The target is a bacterial NAD(P)H oxidoreductase.

Target sequence: MNNVLILFAHPRFEKSRVNRLLLKAVGGLEGITVRDLYEEYADFNIDSEKEKMLLLEHETIVWQHPLYNYASPPLIKQWIDLVIEYGWAHGIGGDHLKGKTIFNVLTTGGTRQAYSSGGHGFTLREFLAPFEQTARLCGMHYLPPFVVHGTFLLSDPEIQTYGNLYRSLLSLVTSQKFDPDTVQPYEYLNDWIGSQDAAGAT

Starting binder sequence: MLEELYNTIGDDYPGFLKRFEKVVDRMLEEGVSDEETEALLDIFRRIYKILKKAKDPAAIERLEKIYDKFVSTQGYED

Modelled complex:
């Protein structure tokens, strides 16, 4: 079974109804490690050697965060700058992340249509380009994101449904039979999960 | 004012949403306090619930456009 490292970054976690329920939904699952980066590194002093060791122990990496001002919270950027190091994660001798799977789990106030080609002028995938390029540099398989859109419109039961989808996602992408190419046609992993339910076999 | 407007929602969703949008636009132009923001988000959720029960995709789409304008201008995130 593939292990999952969830790098969770929310500067105001106690105020996030959606992110709290998402983490609760995957808590207690075997092989899942949740790292609350703002809890561990309130001073932004990333222990890069510890983070590298955790990365080596997991085949699937998740950047879970809100989309604040069209980007991640700054601690994700700090983590990337200090942990994704030349000669370790990429470059000469830097093959330690090669072949791993990585994706974003996002929450956003905007609805899905706000991030369509007719919305903000850029798709959500375009806002994630720096994460995608970082993953490619490291030889990782970058997947479409899993996204909870329109968070202030959602009821608690609707958020619970997203939590159930998140559990299903992690079960599917950590399977020994998972092929990262099967998800690439989908804009969001949410859509891919929906196709698995409807098809029963795919 | 928001509660009074909400109470005018009947079965003419396009008409209601046109009136609602004008009120939201005026609030954005004049500036929205934290208290007004909380009240407005509560109103959005209540309208959304009605429209989902009615299974009216066009009305839902229009509500979402009004909502997206509001949250993008205010910068609110969960």
């Amino acid at each position: 079974m593939n292990n999952v490292l969830i790098l969770f970054a929310h500067p105001r976690f106690e105020k996030s109804r959606v992110n709290r329920l998402l983490l609760k939904a995957v808590g207690g699952l075997e092989g899942i490690t949740v790292r609350d980066l703002y809890e561990e590194y309130a001073d932004f002093n990333i222990d890069s050697e510890k983070e590298k060791m955790l990365l080596l122990e997991h085949e699937t990496i998740v950047w879970q965060h809100p989309l604040y001002n069209y980007a991640s919270p700054p601690l994700i950027k700090q983590w990337i700058d200090l942990v994704i190091e030349y000669g370790w994660a990429h470059g000469i001798g830097g093959d330690h992340l090669k072949g791993k799977t990585i994706f974003n789990v996002l929450t956003t106030g905007g609805t899905r249509q706000a991030y369509s080609s007719g919305g903000h002028g850029f798709t959500l995938r375009e806002f994630l380009a720096p994460f995608e390029q970082t993953a490619r540099l490291c030889g990782m398989h970058y997947l479409p994101p899993f996204v909870v859109h329109g968070t202030f419109l959602l009821s608690d039961p609707e958020i619970q449904t997203y939590g159930n989808l998140y559990r299903s996602l992690l079960s599917l992408v950590t399977s020994q039979k998972f092929d990262p190419d099967t998800v690439q046609p989908y804009e969001y992993l949410n859509d891919w999960i929906g196709s698995q339910d409807a098809a029963g076999a795919t | 004012m928001l509660e009074e407007l909400y109470n005018t929602i009947g079965d003419d969703y396009p008409g209601f949403l046109k009136r609602f949008e004008k009120v939201v636009d005026r609030m954005l132009e004049e500036g929205v306090s934290d208290e007004e923001t909380e009240a407005l988000l509560d109103i959005f959720r209540r309208i959304y619930k009605i429209l989902k029960k009615a299974k009216d995709p066009a009305a839902i789409e229009r509500l979402e456009k009004i909502y997206d304008k509001f949250v993008s201008t205010q910068g609110y995130e969960d």

All structures and binding outcomes below are computed predictions, and none has been checked by experiment.

## Mutant 1: position 67

Changing Y to F at position 67 of the binder is predicted to diminish binding. The tyrosine, on helix 4, lies against target G109, T111, G150, F152 and L153 and hydrogen-bonds to the backbones of G109 and F152. Phenylalanine lacks the hydroxyl and touches only T111 and L153, which suggests that those bonds also seat the ring. The starting design remains the reference, the best design so far, against which each mutant is judged.

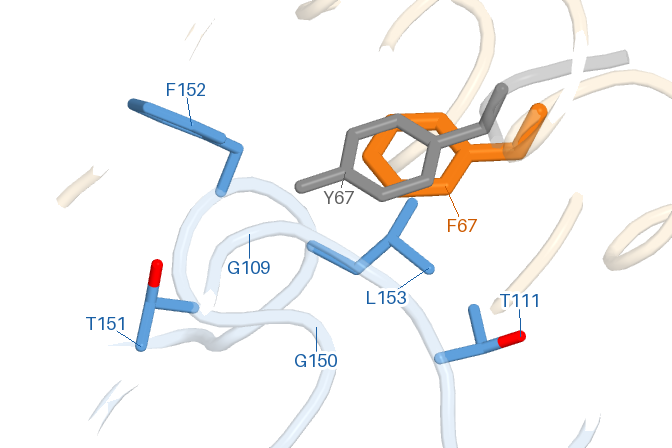
Y to F at position 67, with the old side chain gray, the new one orange, and target residues, including G109, T111 and F152, blue. Throughout, dashed lines are the polar contacts of just the one model drawn; the discussion ignores those that don't recur across predictions.

## Mutant 2: position 76

With Y to L at position 76, predicted affinity increases. Both side chains rest on target F152 from the binder's terminal loop, and binder V71 now reaches target G109. An aliphatic group may fit beside F152 more easily than a second ring. This mutant becomes the reference.

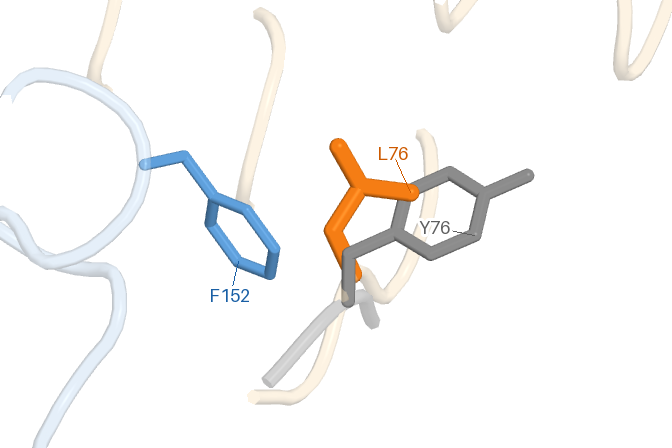
Y to L at position 76, beside target F152.

## Mutant 3: position 72

The mutant with S to N at position 72 ranks about the same as the reference. Serine, on helix 4, has no persistent target contact, and asparagine only grazes target Y70 and H120, apparently too lightly to matter. The reference keeps serine.

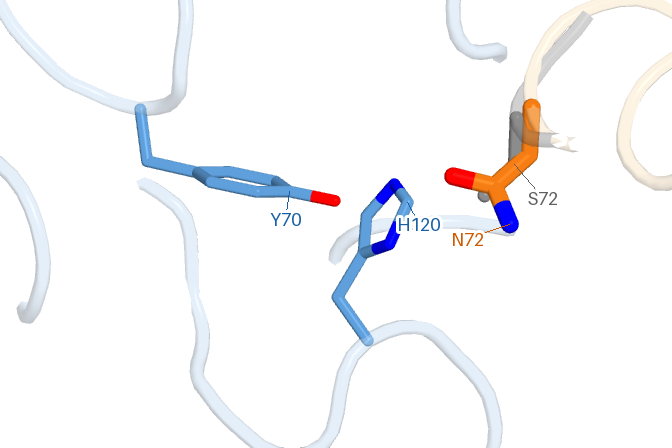
S to N at position 72, with target Y70 and H120.

## Mutant 4: positions 39 and 49

Together, A to E at position 39 and K to Q at position 49 are predicted to boost binding. Both sit on helix 3, where neither original residue has a lasting target contact. E39 still has none, but Q49, whose amide can both donate and accept hydrogen bonds, bonds to target E158 and the backbone of target L153. Binder R45 and E77 also gain bonds to the target backbone, while binder E61 and D78 lose some contacts.

Q49 is the more plausible contributor, though neither replacement is tested alone. Both pass into the reference, joining L76.

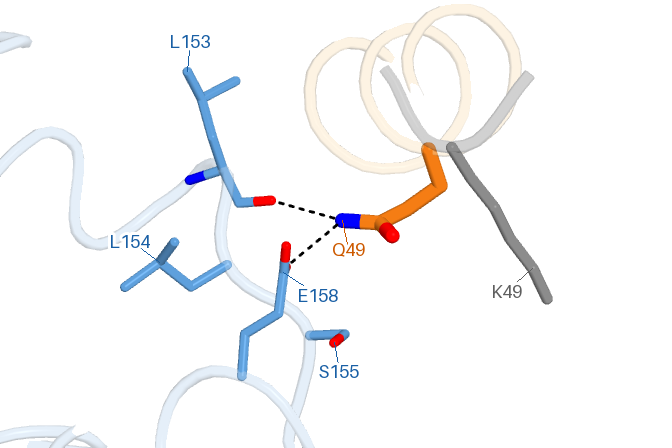
K to Q at position 49, with target L153, L154, S155 and E158.

## Mutant 5: positions 41 and 71

Combining L to M at position 41 with V to H at position 71 makes the design far less likely to bind, by the model. Methionine on helix 3 preserves leucine's contact with target F152. Histidine on helix 4 keeps valine's contact with target G109 and adds F152, but binder R45 lets go of target L154, and binder Y67 of target G150. The larger, polar ring may crowd the interface, although methionine could share the cost. Neither replacement is kept.

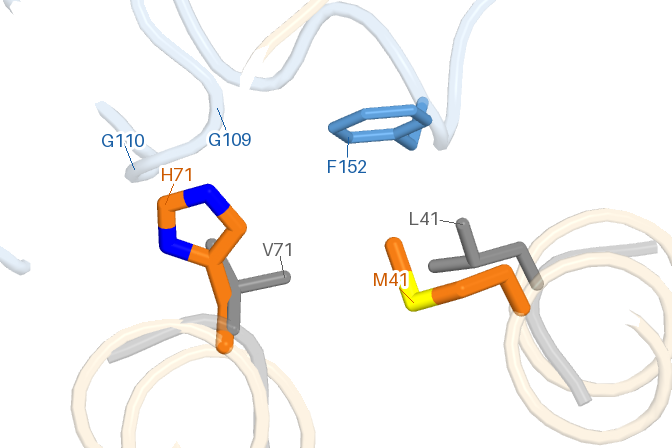
V to H at position 71 and L to M at position 41, with target G109, G110 and F152.

## Mutant 6: positions 67 and 68

Y to T at position 67, paired with D to W at position 68, ranks far worse. Of the tyrosine's broad set of contacts, threonine retains only target L153. The aspartate hydrogen-bonds to both the side chain and backbone of target T111 and touches target A114, whereas tryptophan simply leans on target G109. Helix 4 thus loses neighboring polar anchors, and either loss could explain the result. The reference stands.

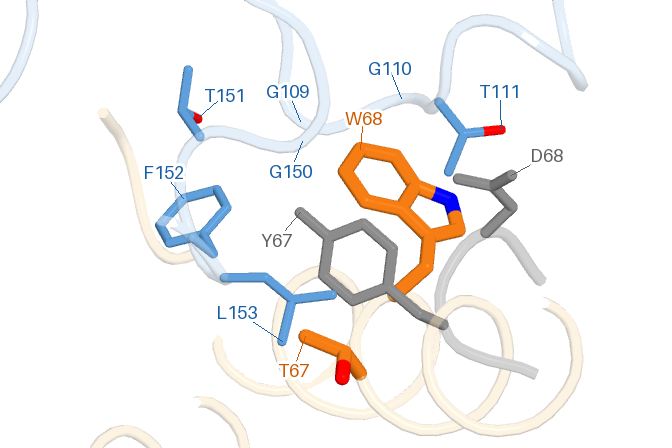
Y to T at position 67 and D to W at position 68, with target G109, T111, F152 and L153.

## Mutant 7: position 76

After L to F at position 76, the design is predicted to bind more weakly. Phenylalanine meets target F152 as leucine does, while binder D78 loses its bond to the backbone of target V18. Since tyrosine also ranks below leucine, the drawback is probably the aromatic ring that the two share. Leucine stays.

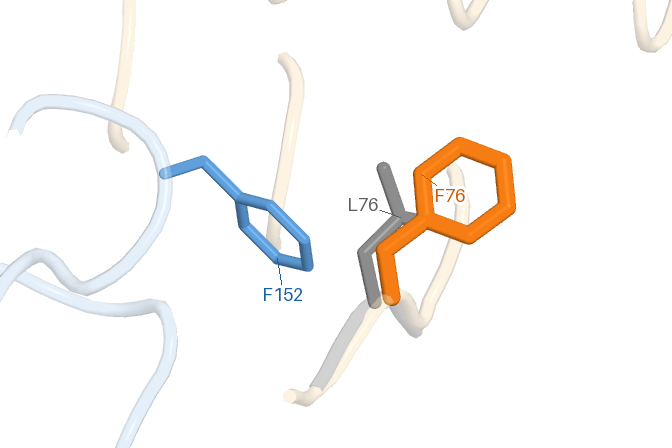
L to F at position 76, next to target F152.

## Mutant 8: position 68

The replacement of D to S at position 68 sharply decreases predicted affinity. The shorter serine only brushes target T111 and A114, and the aspartate's hydrogen bonds to T111 disappear. Binder E64 and K65 also lose contacts with target Q113, and binder Y67 loses its bond to target F152. The carboxylate seems to hold this whole stretch of helix 4 in position, and the reference retains it.

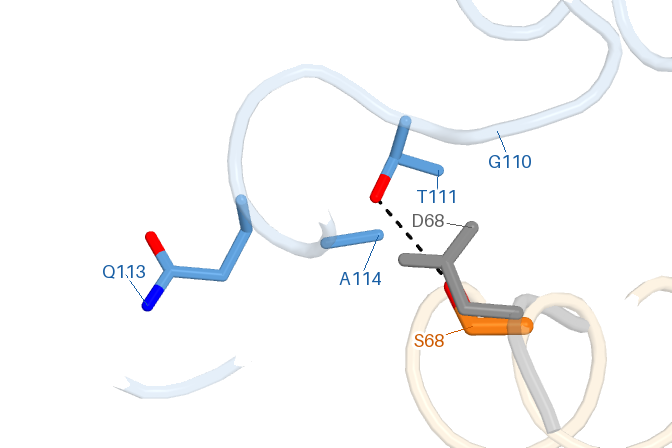
D to S at position 68, with target G110, T111, Q113 and A114.

## Mutant 9: positions 72 and 77

A mutant carrying S to G at position 72 and E to Q at position 77 ranks worse. Glycine gives up the faint contact that serine makes with target Y70 and H120 in the current reference. In the loop, glutamine stays against target Y68 but lacks glutamate's bond to the backbone of target G109. Glycine's flexibility may loosen helix 4, but the two effects cannot be separated here. Both replacements are set aside.

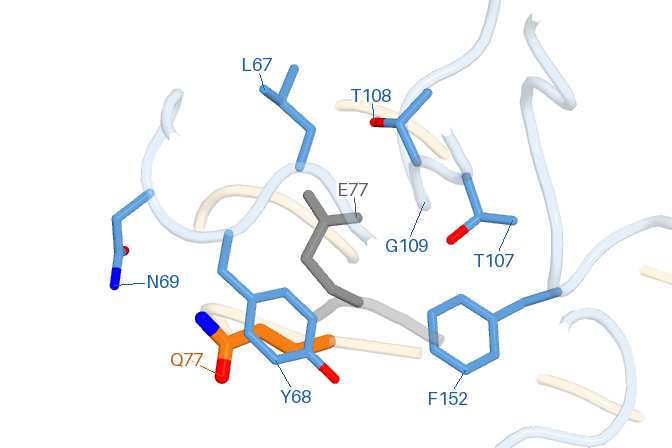
E to Q at position 77, with target residues including Y68 and G109.

## Mutant 10: positions 45 and 48

R to I at position 45 and Y to M at position 48, both on helix 3, are jointly predicted to diminish binding. Methionine touches target L153, as tyrosine does. Isoleucine contacts target L153 and S155, but its side chain cannot reproduce arginine's hydrogen bonds to the backbones of target F152 and L154. Those bonds may be worth more than relief from the like charge of nearby target R17, though position 48 may also contribute. The reference is unchanged.

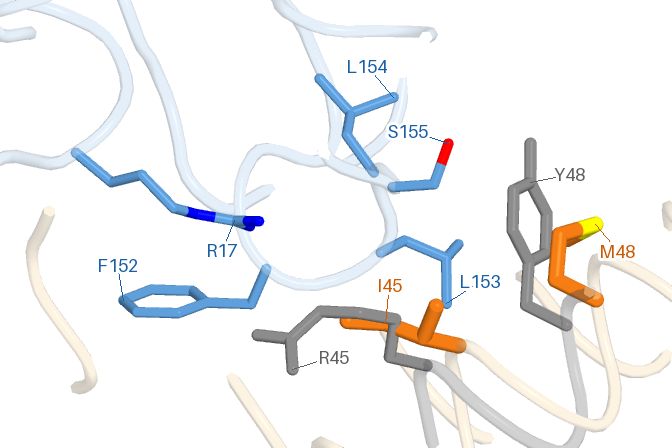
R to I at position 45 and Y to M at position 48, with target R17 and F152 through S155.

## Mutant 11: position 71

With V to W at position 71, the design is less likely to bind, by the model. Valine touches only target G109, while tryptophan also covers G110 and F152. However, binder R45 and Q49 lose their bonds to the backbones of target L154 and L153, respectively. The extra bulk appears to gain local contact at the expense of helix 3, and valine is retained.

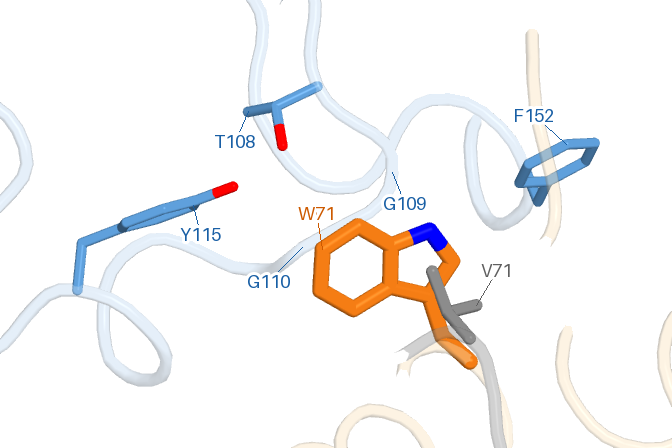
V to W at position 71, near target G109, G110 and F152.

## Mutant 12: position 67

Changing Y to V at position 67 gives a large decrease in predicted affinity. Valine reaches only target L153, forfeiting the tyrosine's other packing and its bonds to target G109 and F152. The penalty exceeds that for phenylalanine, albeit against a different reference, which suggests that ring and hydroxyl both count. Tyrosine stays.

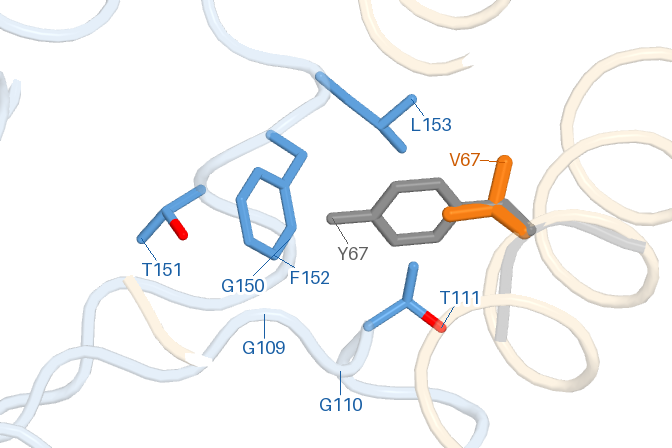
Y to V at position 67, with target G109, T111, G150, F152 and L153.

## Mutant 13: position 77

E to S at position 77 leaves predicted binding essentially unchanged. Serine still touches target Y68 but drops the bond to the backbone of target G109. That bond therefore seems dispensable, and its loss alone is unlikely to explain mutant 9. The reference keeps glutamate.

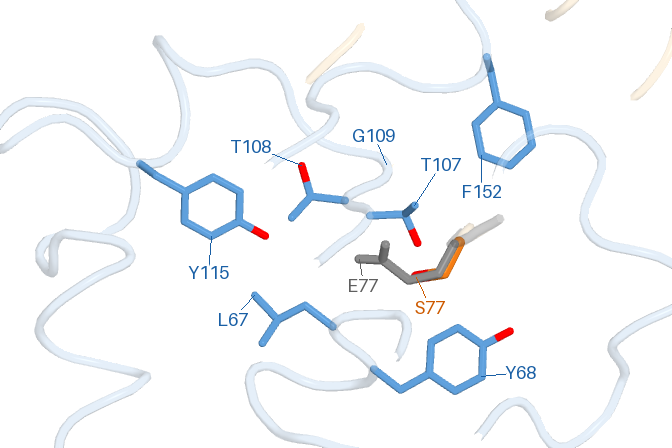
E to S at position 77, with target residues including Y68, T108 and G109.

## Mutant 14: position 76

The mutant with L to V at position 76 ranks about level with the reference. Valine maintains the contact with target F152, consistent with a preference for branched aliphatic side chains. Binder R45 and Y67 each lose a bond to the target backbone, perhaps offset by new contacts from binder D78 to target T151 and F152. Leucine is retained.

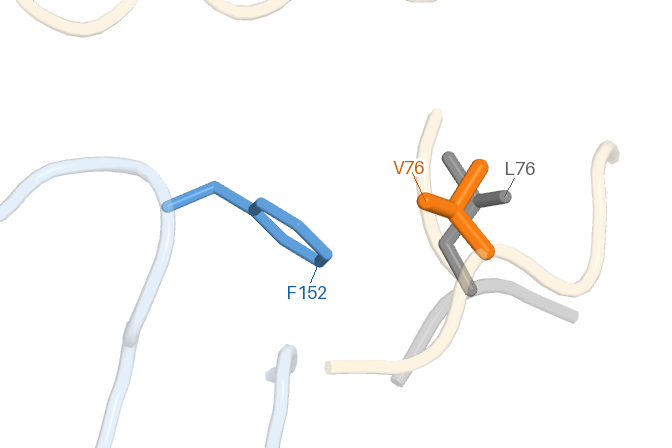
L to V at position 76, beside target F152.

## Mutant 15: position 71

A design bearing V to F at position 71 is predicted to bind much more weakly. Like tryptophan, phenylalanine extends valine's contact with target G109 to G110 and F152, while binder R45 and Q49 lose their bonds to target L154 and L153. Crowding is again the likely cause, but the contacts do not explain why the smaller ring fares worse. The replacement is not kept.

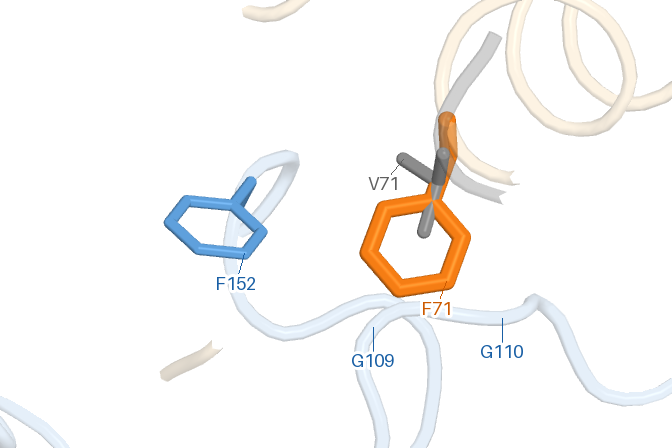
V to F at position 71, with target G109, G110 and F152.

## The final design and what the target favors

The best design overall is mutant 4, which ranks far better than the start and has a confidently predicted interface. It carries A to E at position 39, K to Q at position 49 and Y to L at position 76.

Final binder sequence: MLEELYNTIGDDYPGFLKRFEKVVDRMLEEGVSDEETEELLDIFRRIYQILKKAKDPAAIERLEKIYDKFVSTQGLED

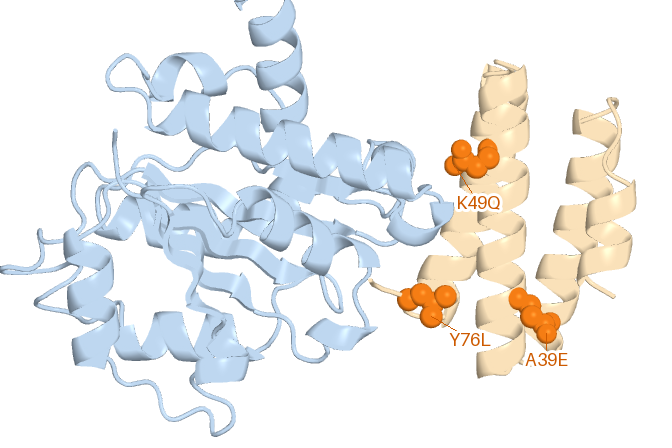
The final complex, with the target pale blue, the binder pale orange and the side chains that differ from the start as orange spheres.

The predictions favor a binder that packs around target F152 and L153 while hydrogen-bonding to the exposed backbone nearby. The clearest requirements lie on helix 4: tyrosine at position 67, bridging target G109 and F152, and aspartate at position 68, gripping target T111. On helix 3, they favor long polar side chains, arginine at 45 and glutamine at 49, although that evidence comes from paired replacements.

Elsewhere, modest size is preferred, with valine at binder position 71 and leucine or valine at 76. Positions 72 and 77 tolerate asparagine and serine, respectively, though glycine and glutamine there together rank worse. The predictions argue against trimming the side chains at 67 or 68, and against rings at 71 or 76, even where a ring touches more of the target.